# Side-chain preferences of a minibinder against 1,4-dihydroxy-2-naphthoyl-CoA hydrolase

The starting design was a 77-residue minibinder that lay with its first strand paired along a strand of the target, 1,4-dihydroxy-2-naphthoyl-CoA hydrolase from Burkholderiaceae. All structures and outcomes described here were computed rather than measured.

Target sequence: MREMKTPSSQPGAEIGFTWPIRVYYEDTDAGGIVFYANYLKFFERARTEWLRACGIEQSRLASETGTLFIVCSTSLEYHSPARLDDALSIVSRIERLGRASVDFVQEAWRDGTRLATGTVRVGCVDAVSLRPAALAPAVLGALRRGPPPDGLNSGPDRGADRTKPGMSTADE

Starting binder sequence: SDFFSGPITLEIDVSFDEDGNLIAKVTMKNDKGEEEEAELSWKDNNVYYFSDKGMEIYLEDNYLVIKFDGEEVRIKL

A model of the two together, with the target as the first chain:
Amino acid sequence: MREMKTPSSQPGAEIGFTWPIRVYYEDTDAGGIVFYANYLKFFERARTEWLRACGIEQSRLASETGTLFIVCSTSLEYHSPARLDDALSIVSRIERLGRASVDFVQEAWRDGTRLATGTVRVGCVDAVSLRPAALAPAVLGALRRGPPPDGLNSGPDRGADRTKPGMSTADE
Amino acid sequence: SDFFSGPITLEIDVSFDEDGNLIAKVTMKNDKGEEEEAELSWKDNNVYYFSDKGMEIYLEDNYLVIKFDGEEVRIKL
Repeated sequence: MREMKTPSSQPGAEIGFTWPIRVYYEDTDAGGIVFYANYLKFFERARTEWLRACGIEQSRLASETGTLFIVCSTSLEYHSPARLDDALSIVSRIERLGRASVDFVQEAWRDGTRLATGTVRVGCVDAVSLRPAALAPAVLGALRRGPPPDGLNSGPDRGADRTKPGMSTADE
Repeated sequence: SDFFSGPITLEIDVSFDEDGNLIAKVTMKNDKGEEEEAELSWKDNNVYYFSDKGMEIYLEDNYLVIKFDGEEVRIKL
């Protein structure tokens, strides 16, 4: 079933996150090719760094909120291989933000070539019982706000974009 | 035939059995329309051996472990 997406209709509003991944020798087989399941690992790293950029440390989630995240479902479409030393961009977006789950769409890119695409439904569960639980208000608020745009600590050269007039008036 | 010679779709669905043990249903499809499916349970300590390459898939705690051609990937569920 397709549900209506809620794309931003406002200029400059975007719920997305990009995280760089360098392919290391440990990510490749003997032929220097990334085994496709590693894209799920790259996607998980990107989601972790997205949450961290929003101020959420998953290692402390249970003690601070009484809840955990668990993957409820995920899919991966593998298109093309990555090789040792490739610089990948993992582009992540929230497709749907529910009361107890978050649907992500994630892509792995090498320059202009999309290597893999995936979806992930992350569910929130009570840390003890593992039954479904609502996202804690702080977590929900952080996910709605999205990661900071082009933060200095999210990647190289992000702090150089200071030449645009009026950009600071839209920051929240 | 070589199942992995082209694009691959991997789907993972997570659920719990009546005793609260984690179950993962893993489906792999290739671009030739061939499909393999495994249902994994940590309680049963089962390992799925995929077709002709010795791919092993199993659950270890809340991780899905995939071993293939000397590589190991651990995916936190």

Binder residues Ile8, Leu10, Ile12 and Val14 formed backbone hydrogen bonds with target Tyr78, Leu76, Thr74 and Cys72, respectively. Beside this pairing, binder Met55, Ile66, Phe68 and Val73 gathered around target Phe35, while the binder's terminal Leu77 rested on target Val71.

## 1. Positions 14 and 55

The first variant carried isoleucine in place of Val14 and arginine in place of Met55. The valine had touched target Val71 and Cys72, and the methionine target Phe35 and Tyr36. When binding was examined, the predicted result was a loss relative to the starting design, which remained the running best.

Ile14 kept the valine's contacts, but Arg55 found no stable partner. A charged group may have suited the aromatic patch poorly, although this variant could not separate the two mutations.

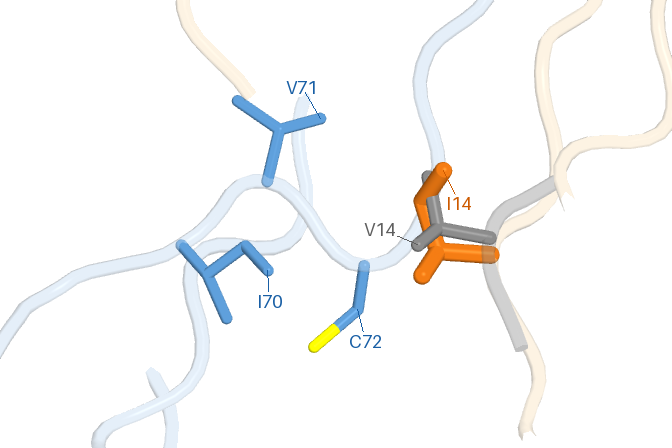
Isoleucine (orange) in place of binder Val14 (gray), with target Ile70, Val71 and Cys72 (blue). These views use one predicted model apiece and draw its polar contacts as dashes; the text follows the consensus of the predictions, so the two can differ.

## 2. Position 68

Tyrosine was introduced in place of Phe68, which had leaned against target Phe35. With this mutation present, the binder's hold was predicted to tighten, and the variant became the running best.

Tyr68 still met target Phe35. A polar group may be welcome at this position, but no new contact explained the gain.

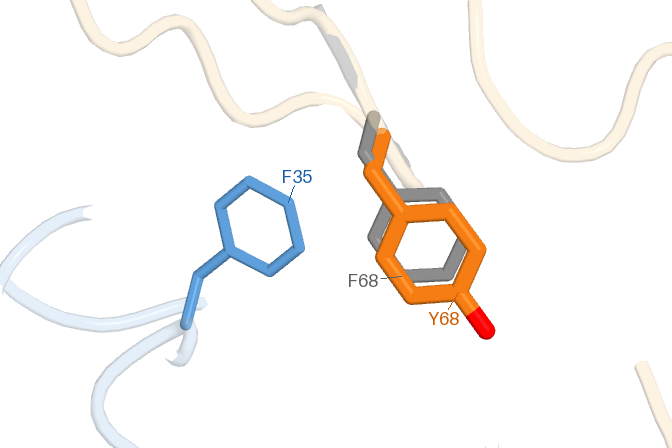
Tyrosine in place of binder Phe68, with target Phe35.

## 3. Position 69

This variant had asparagine in place of Asp69, a loop residue close to the similarly charged target Asp29. The mutation likely left complex formation unaffected, according to the prediction, and was not retained.

Asn69 removed the charge pairing without making a lasting contact, suggesting that any repulsion had cost little.

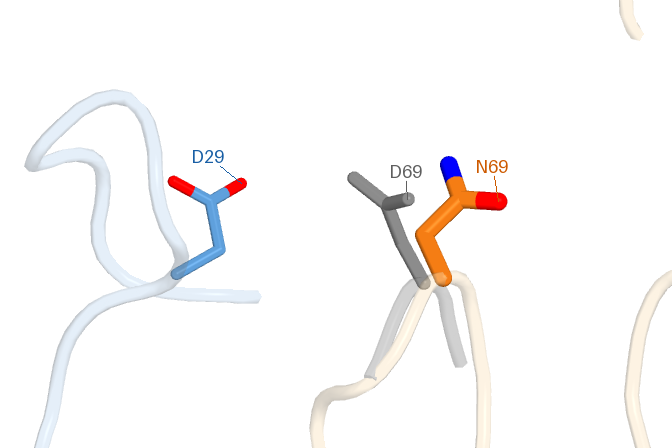
Asparagine in place of binder Asp69, with target Asp29.

## 4. Positions 4 and 14

Tyrosine in place of Phe4 was combined with aspartate in place of Val14. The phenylalanine had touched target Tyr36, and the valine target Val71 and Cys72. The binder ended up with far worse predicted binding, and both mutations were discarded.

The complex could not be modelled reliably, so no new contacts could be read. Burying a carboxylate against nonpolar residues was a plausible cause, though Tyr4 may have contributed.

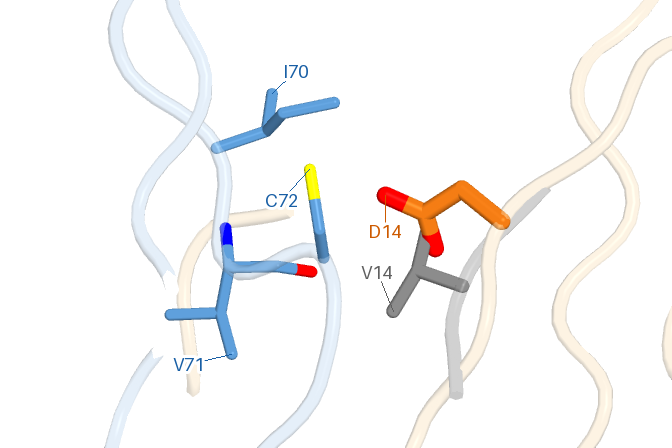
Aspartate in place of binder Val14, with target Ile70, Val71 and Cys72.

## 5. Position 14

Here tyrosine stood in place of Val14, the neighbour of target Val71 and Cys72. Predicted binding deteriorated sharply, and valine was kept.

Tyr14 contacted target Ile70, Val71 and Cys72 and hydrogen-bonded to the backbone of Val71, but the backbone pairing with Cys72 disappeared. Among other shifts, binder Phe16 moved from target Ile70 to Arg131, and binder Met55 left target Phe35. The large ring seemingly forced a rearrangement for which its new contacts could not compensate.

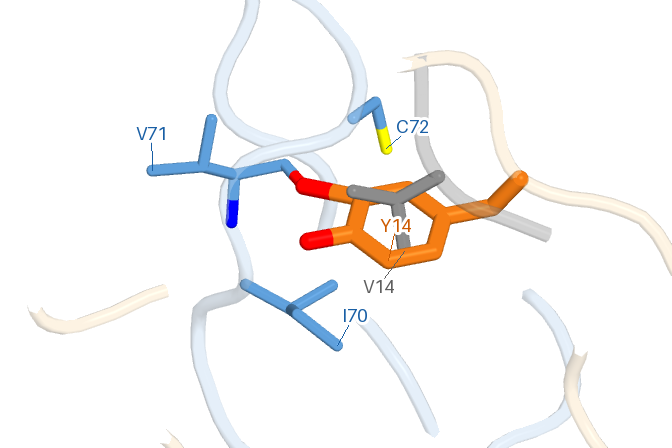
Tyrosine in place of binder Val14, with target Ile70, Val71 and Cys72.

## 6. Position 14

Isoleucine in place of Val14 was next tested alone, at the same site against target Val71 and Cys72. With this mutation applied, computed binding went down, and the running best stood.

The contacts were unchanged and did not explain the loss. The site may fit valine too closely to accept even one more carbon.

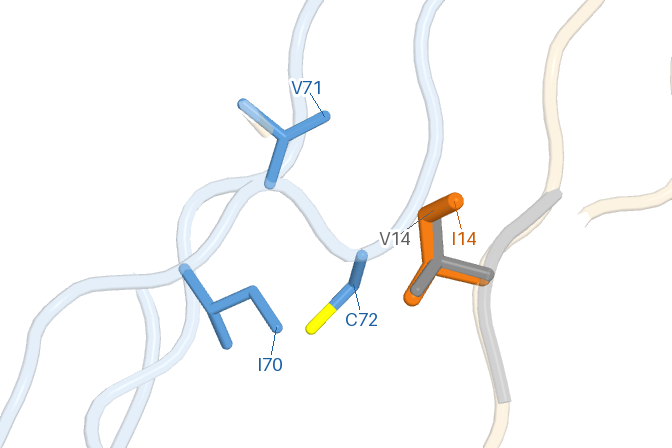
Isoleucine in place of binder Val14, with target Ile70, Val71 and Cys72.

## 7. Positions 8, 12 and 77

This variant combined asparagine in place of Ile8, leucine in place of Ile12 and phenylalanine in place of Leu77. Ile8 had lain against target Tyr36 and Tyr78, Ile12 had touched target Thr74, and Leu77 had shared a backbone hydrogen bond with target Val71. The predicted result was a large loss relative to the running best, and none was kept.

Leu12 preserved its contacts, whereas Asn8 retained only its backbone bond and Phe77 touched target Val71 without one. Lost packing against the tyrosines and a weakened terminal anchor could both have mattered.

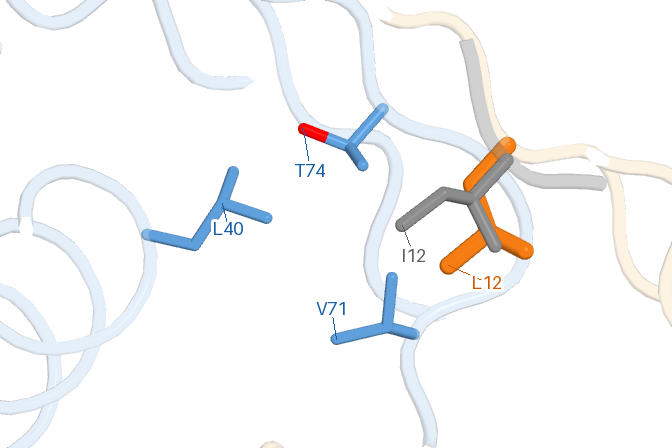
Leucine in place of binder Ile12, with target Leu40, Val71 and Thr74.

## 8. Positions 28 and 71

Isoleucine in place of Met28 accompanied glutamine in place of Glu71. The methionine had grazed target Tyr36, and the glutamate had rested on target Asp29. With both present, the binder's hold was expected to tighten, and the pair was carried forward.

Binder Ile28 remained peripheral, while Gln71 contacted target Thr28 and Asp29 and hydrogen-bonded to the threonine's backbone. A neutral amide probably suited this acidic loop better than a carboxylate, although neither mutation was tested alone.

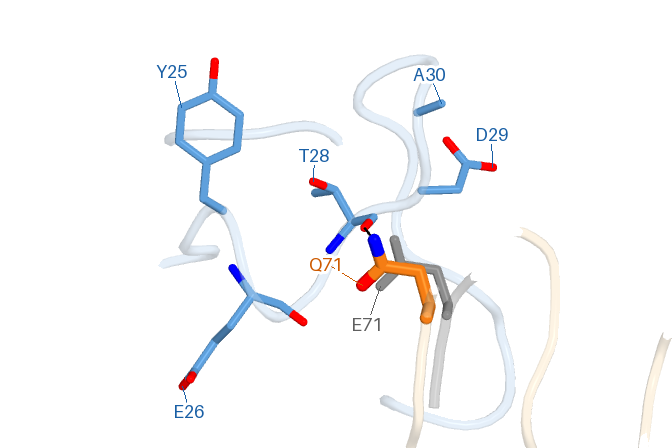
Glutamine in place of binder Glu71, with target Tyr25, Glu26, Thr28, Asp29 and Ala30.

## 9. Positions 8, 11 and 77

The mutations were phenylalanine in place of Ile8, alanine in place of Glu11 and valine in place of Leu77. The original residues had, respectively, contacted target Tyr36 and Tyr78, brushed target Thr74 and Ser75, and held target Val71. Together the changes were predicted to disfavor complex formation strongly, and they were dropped.

Phe8 still met both tyrosines and Ala11 touched target Ser75, but Val77 lost the backbone bond and most of its packing. Binder Met55 also left target Phe35. The shorter terminal side chain or the bulkier Phe8 may have unsettled the fit.

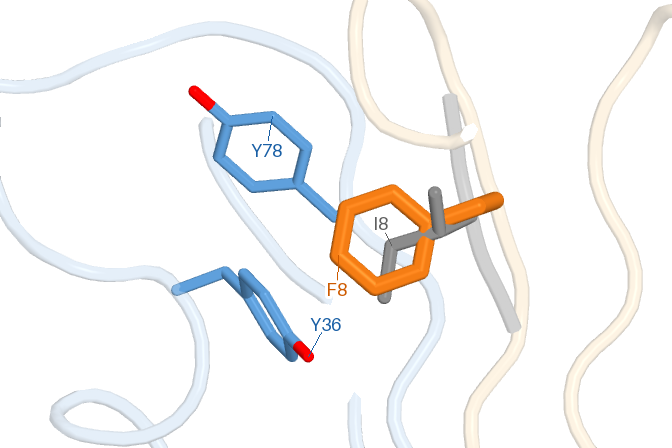
Phenylalanine in place of binder Ile8, with target Tyr36 and Tyr78.

## 10. Positions 8, 12 and 16

The first strand received tyrosine in place of Ile8, serine in place of Ile12 and tyrosine in place of Phe16. Their target partners had been Tyr36 and Tyr78 for Ile8, Thr74 for Ile12, and Ile70 and Leu130 for Phe16. The binder ended up binding far worse in the prediction, leaving the running best unchanged.

No dependable bound arrangement emerged. Adding hydroxyls along a nonpolar face may have made it harder to bury, but no single mutation could be blamed.

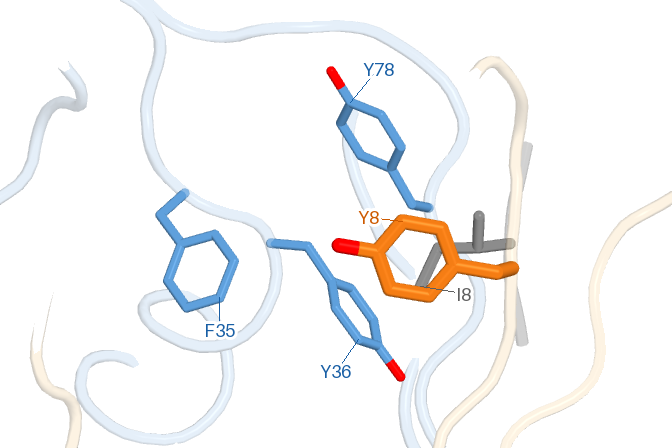
Tyrosine in place of binder Ile8, with target Phe35, Tyr36 and Tyr78.

## 11. Position 68

Asparagine was put in place of Tyr68, which had adjoined target Phe35. Predicted binding held steady, and tyrosine stayed.

Asn68 also reached target Phe35, so an aromatic ring appeared dispensable. Since asparagine matched tyrosine, which had surpassed phenylalanine, polarity may have mattered more than size.

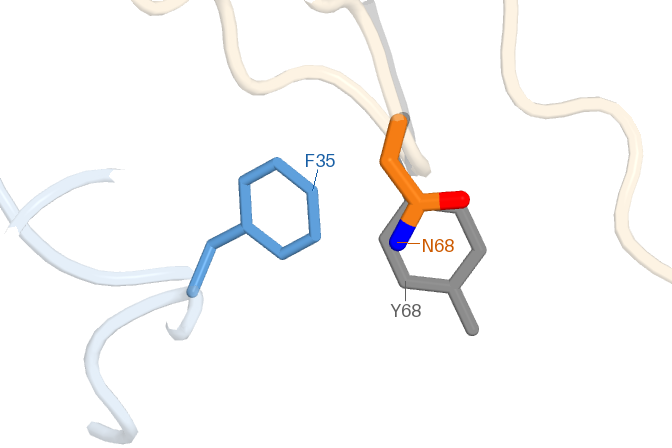
Asparagine in place of binder Tyr68, with target Phe35.

## 12. Positions 8, 9 and 18

This variant had leucine in place of Ile8, arginine in place of Thr9 and lysine in place of Glu18. Ile8 had sat against target Tyr36 and Tyr78, Thr9 had only skimmed target Leu76 and Glu77, and Glu18 had lacked a regular partner. With these mutations applied, computed binding went up, and all three entered the running best.

Leu8 kept both tyrosine contacts, Arg9 formed a salt bridge with target Glu77, and Lys18 remained unengaged. Binder Leu10 also gained packing against target Leu76. The charge pair offered the likeliest explanation, though its contribution was not isolated.

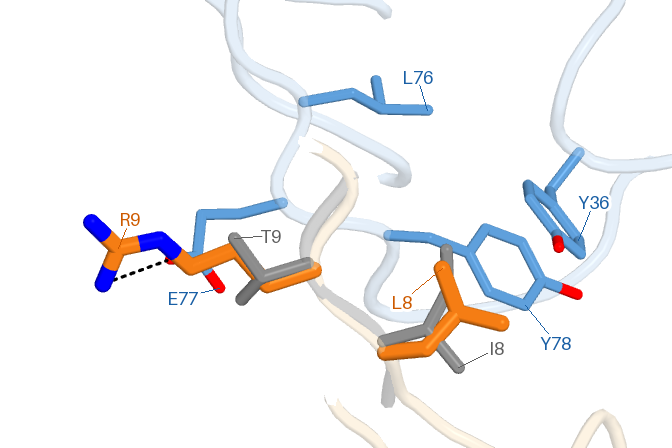
Leucine in place of binder Ile8 and arginine in place of Thr9, with target Tyr36, Leu76, Glu77 and Tyr78.

## 13. Positions 8, 68 and 77

Lysine in place of Leu8, asparagine in place of Tyr68 and lysine in place of Leu77 were tested together. Leu8 had touched target Tyr36 and Tyr78, Tyr68 target Phe35, and Leu77 target Val71. The result was a large predicted loss in binding, and the variant was set aside.

Lys8 kept its backbone pairing but turned from the tyrosine rings toward target Glu77, against which binder Arg9 no longer packed. Lys77 released target Val71. Because Asn68 kept its contact and had been neutral alone, the lysines at nonpolar sites were the probable cause.

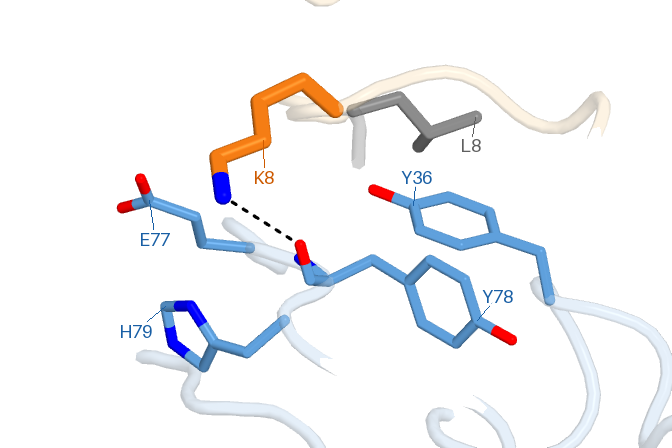
Lysine in place of binder Leu8, with target Tyr36, Glu77, Tyr78 and His79.

## 14. Positions 11, 68 and 71

The binder received alanine in place of Glu11, phenylalanine in place of Tyr68 and tryptophan in place of Gln71. Glu11 had brushed target Thr74 and Ser75, Tyr68 had met target Phe35, and Gln71 had engaged target Thr28, Asp29 and Phe35. With these present, the modelled hold loosened greatly, and none was retained.

Ala11 and Phe68 kept similar contacts, whereas Trp71 lay across target Glu26, Asp27 and Thr28 without the glutamine's hydrogen bond. That loss may have compounded the reversal of the earlier gain at position 68.

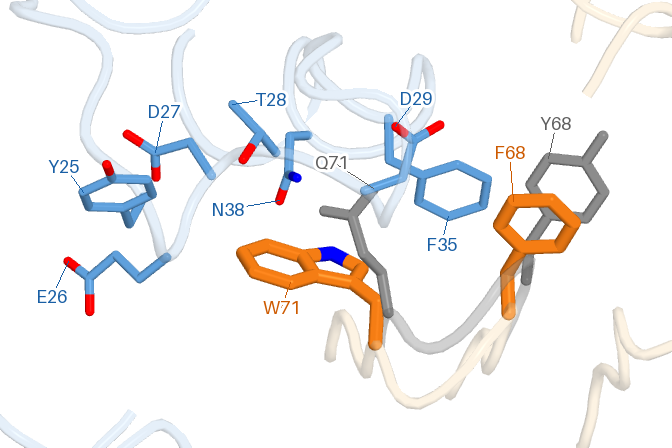
Tryptophan in place of binder Gln71 and phenylalanine in place of Tyr68, with target Tyr25 through Asp29, Phe35 and Asn38.

## 15. Positions 4, 9 and 28

This variant carried tyrosine in place of Phe4, isoleucine in place of Arg9 and valine in place of Ile28. Phe4 and, more faintly, Ile28 had touched target Tyr36, while Arg9 had paired with target Glu77. The combination was predicted to disfavor complex formation and was not adopted.

Tyr4 lost its hold on target Tyr36, Val28 stayed marginal, and Ile9 touched target Glu77 without a salt bridge. This was consistent with a useful charge pair, although the change at position 4 could also account for the loss.

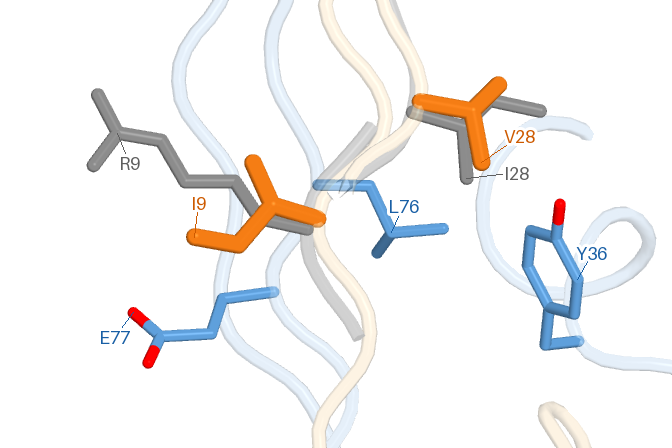
Isoleucine in place of binder Arg9 and valine in place of Ile28, with target Tyr36, Leu76 and Glu77.

## 16. Position 62

Isoleucine was introduced in place of Asn62, a loop residue without a persistent target contact. The binder ended up with about the same predicted binding, and asparagine was kept.

Ile62 likewise made no lasting contact, so its added hydrophobic surface presumably went unused.

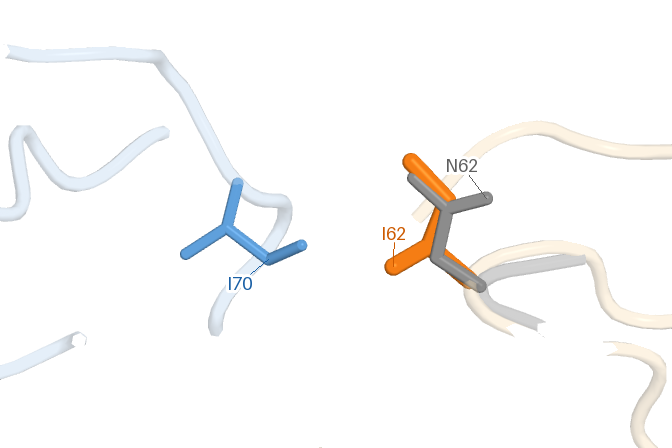
Isoleucine in place of binder Asn62, with target Ile70.

## 17. Position 11

Glutamine stood in place of Glu11, which had lightly touched target Thr74 and Ser75. Computed binding held steady, and the running best was unchanged.

Gln11 hydrogen-bonded to the backbone of target Thr74 and rested on Ser75, while binder Leu10 lost its packing against target Leu76. These changes may have offset each other.

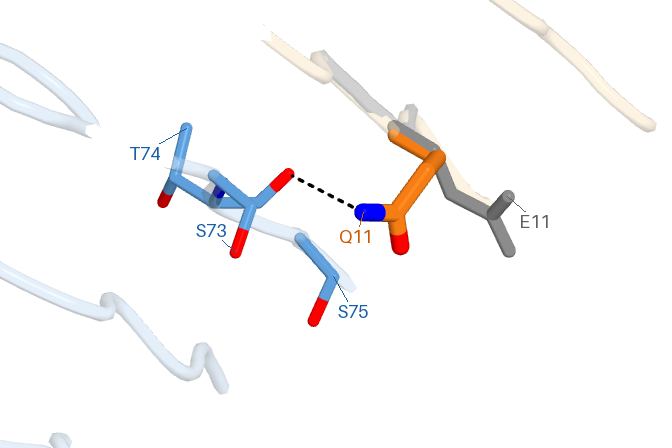
Glutamine in place of binder Glu11, with target Ser73, Thr74 and Ser75.

## The resulting design and the target's preferences

The best design overall was variant 12, which carried Leu8, Arg9, Lys18, Ile28, Tyr68 and Gln71. Its interface was modelled with confidence, and its predicted binding was far better than that of the starting design.

Final binder sequence: SDFFSGPLRLEIDVSFDKDGNLIAKVTIKNDKGEEEEAELSWKDNNVYYFSDKGMEIYLEDNYLVIKYDGQEVRIKL

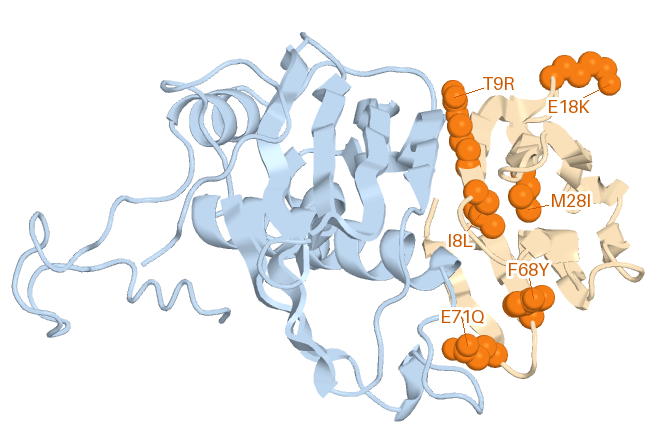
The final complex, with the target in pale blue, the binder in pale orange and side chains that differ from the start as orange spheres.

The predictions favored a binder strand paired with target Cys72 through Tyr78 and supported by nonpolar side chains. These included leucine or isoleucine at binder position 8 against target Tyr36 and Tyr78, a compact valine at 14, and a terminal leucine at 77 against target Val71. Around target Phe35, they favored a largely hydrophobic cluster with tyrosine or asparagine at binder position 68. Near the target's acids, the preferred designs offered arginine at 9 to target Glu77 and neutral glutamine at 71 to target Thr28 and Asp29, although both arrived alongside other mutations.

The predictions disfavored larger side chains at binder position 14, as well as combinations that put charged or polar groups at 8, 12, 14 or 77, aromatic rings at 8, 71 or 77, or a shorter residue at 77. The single mutations tried at 11, 62 and 69 made little predicted difference.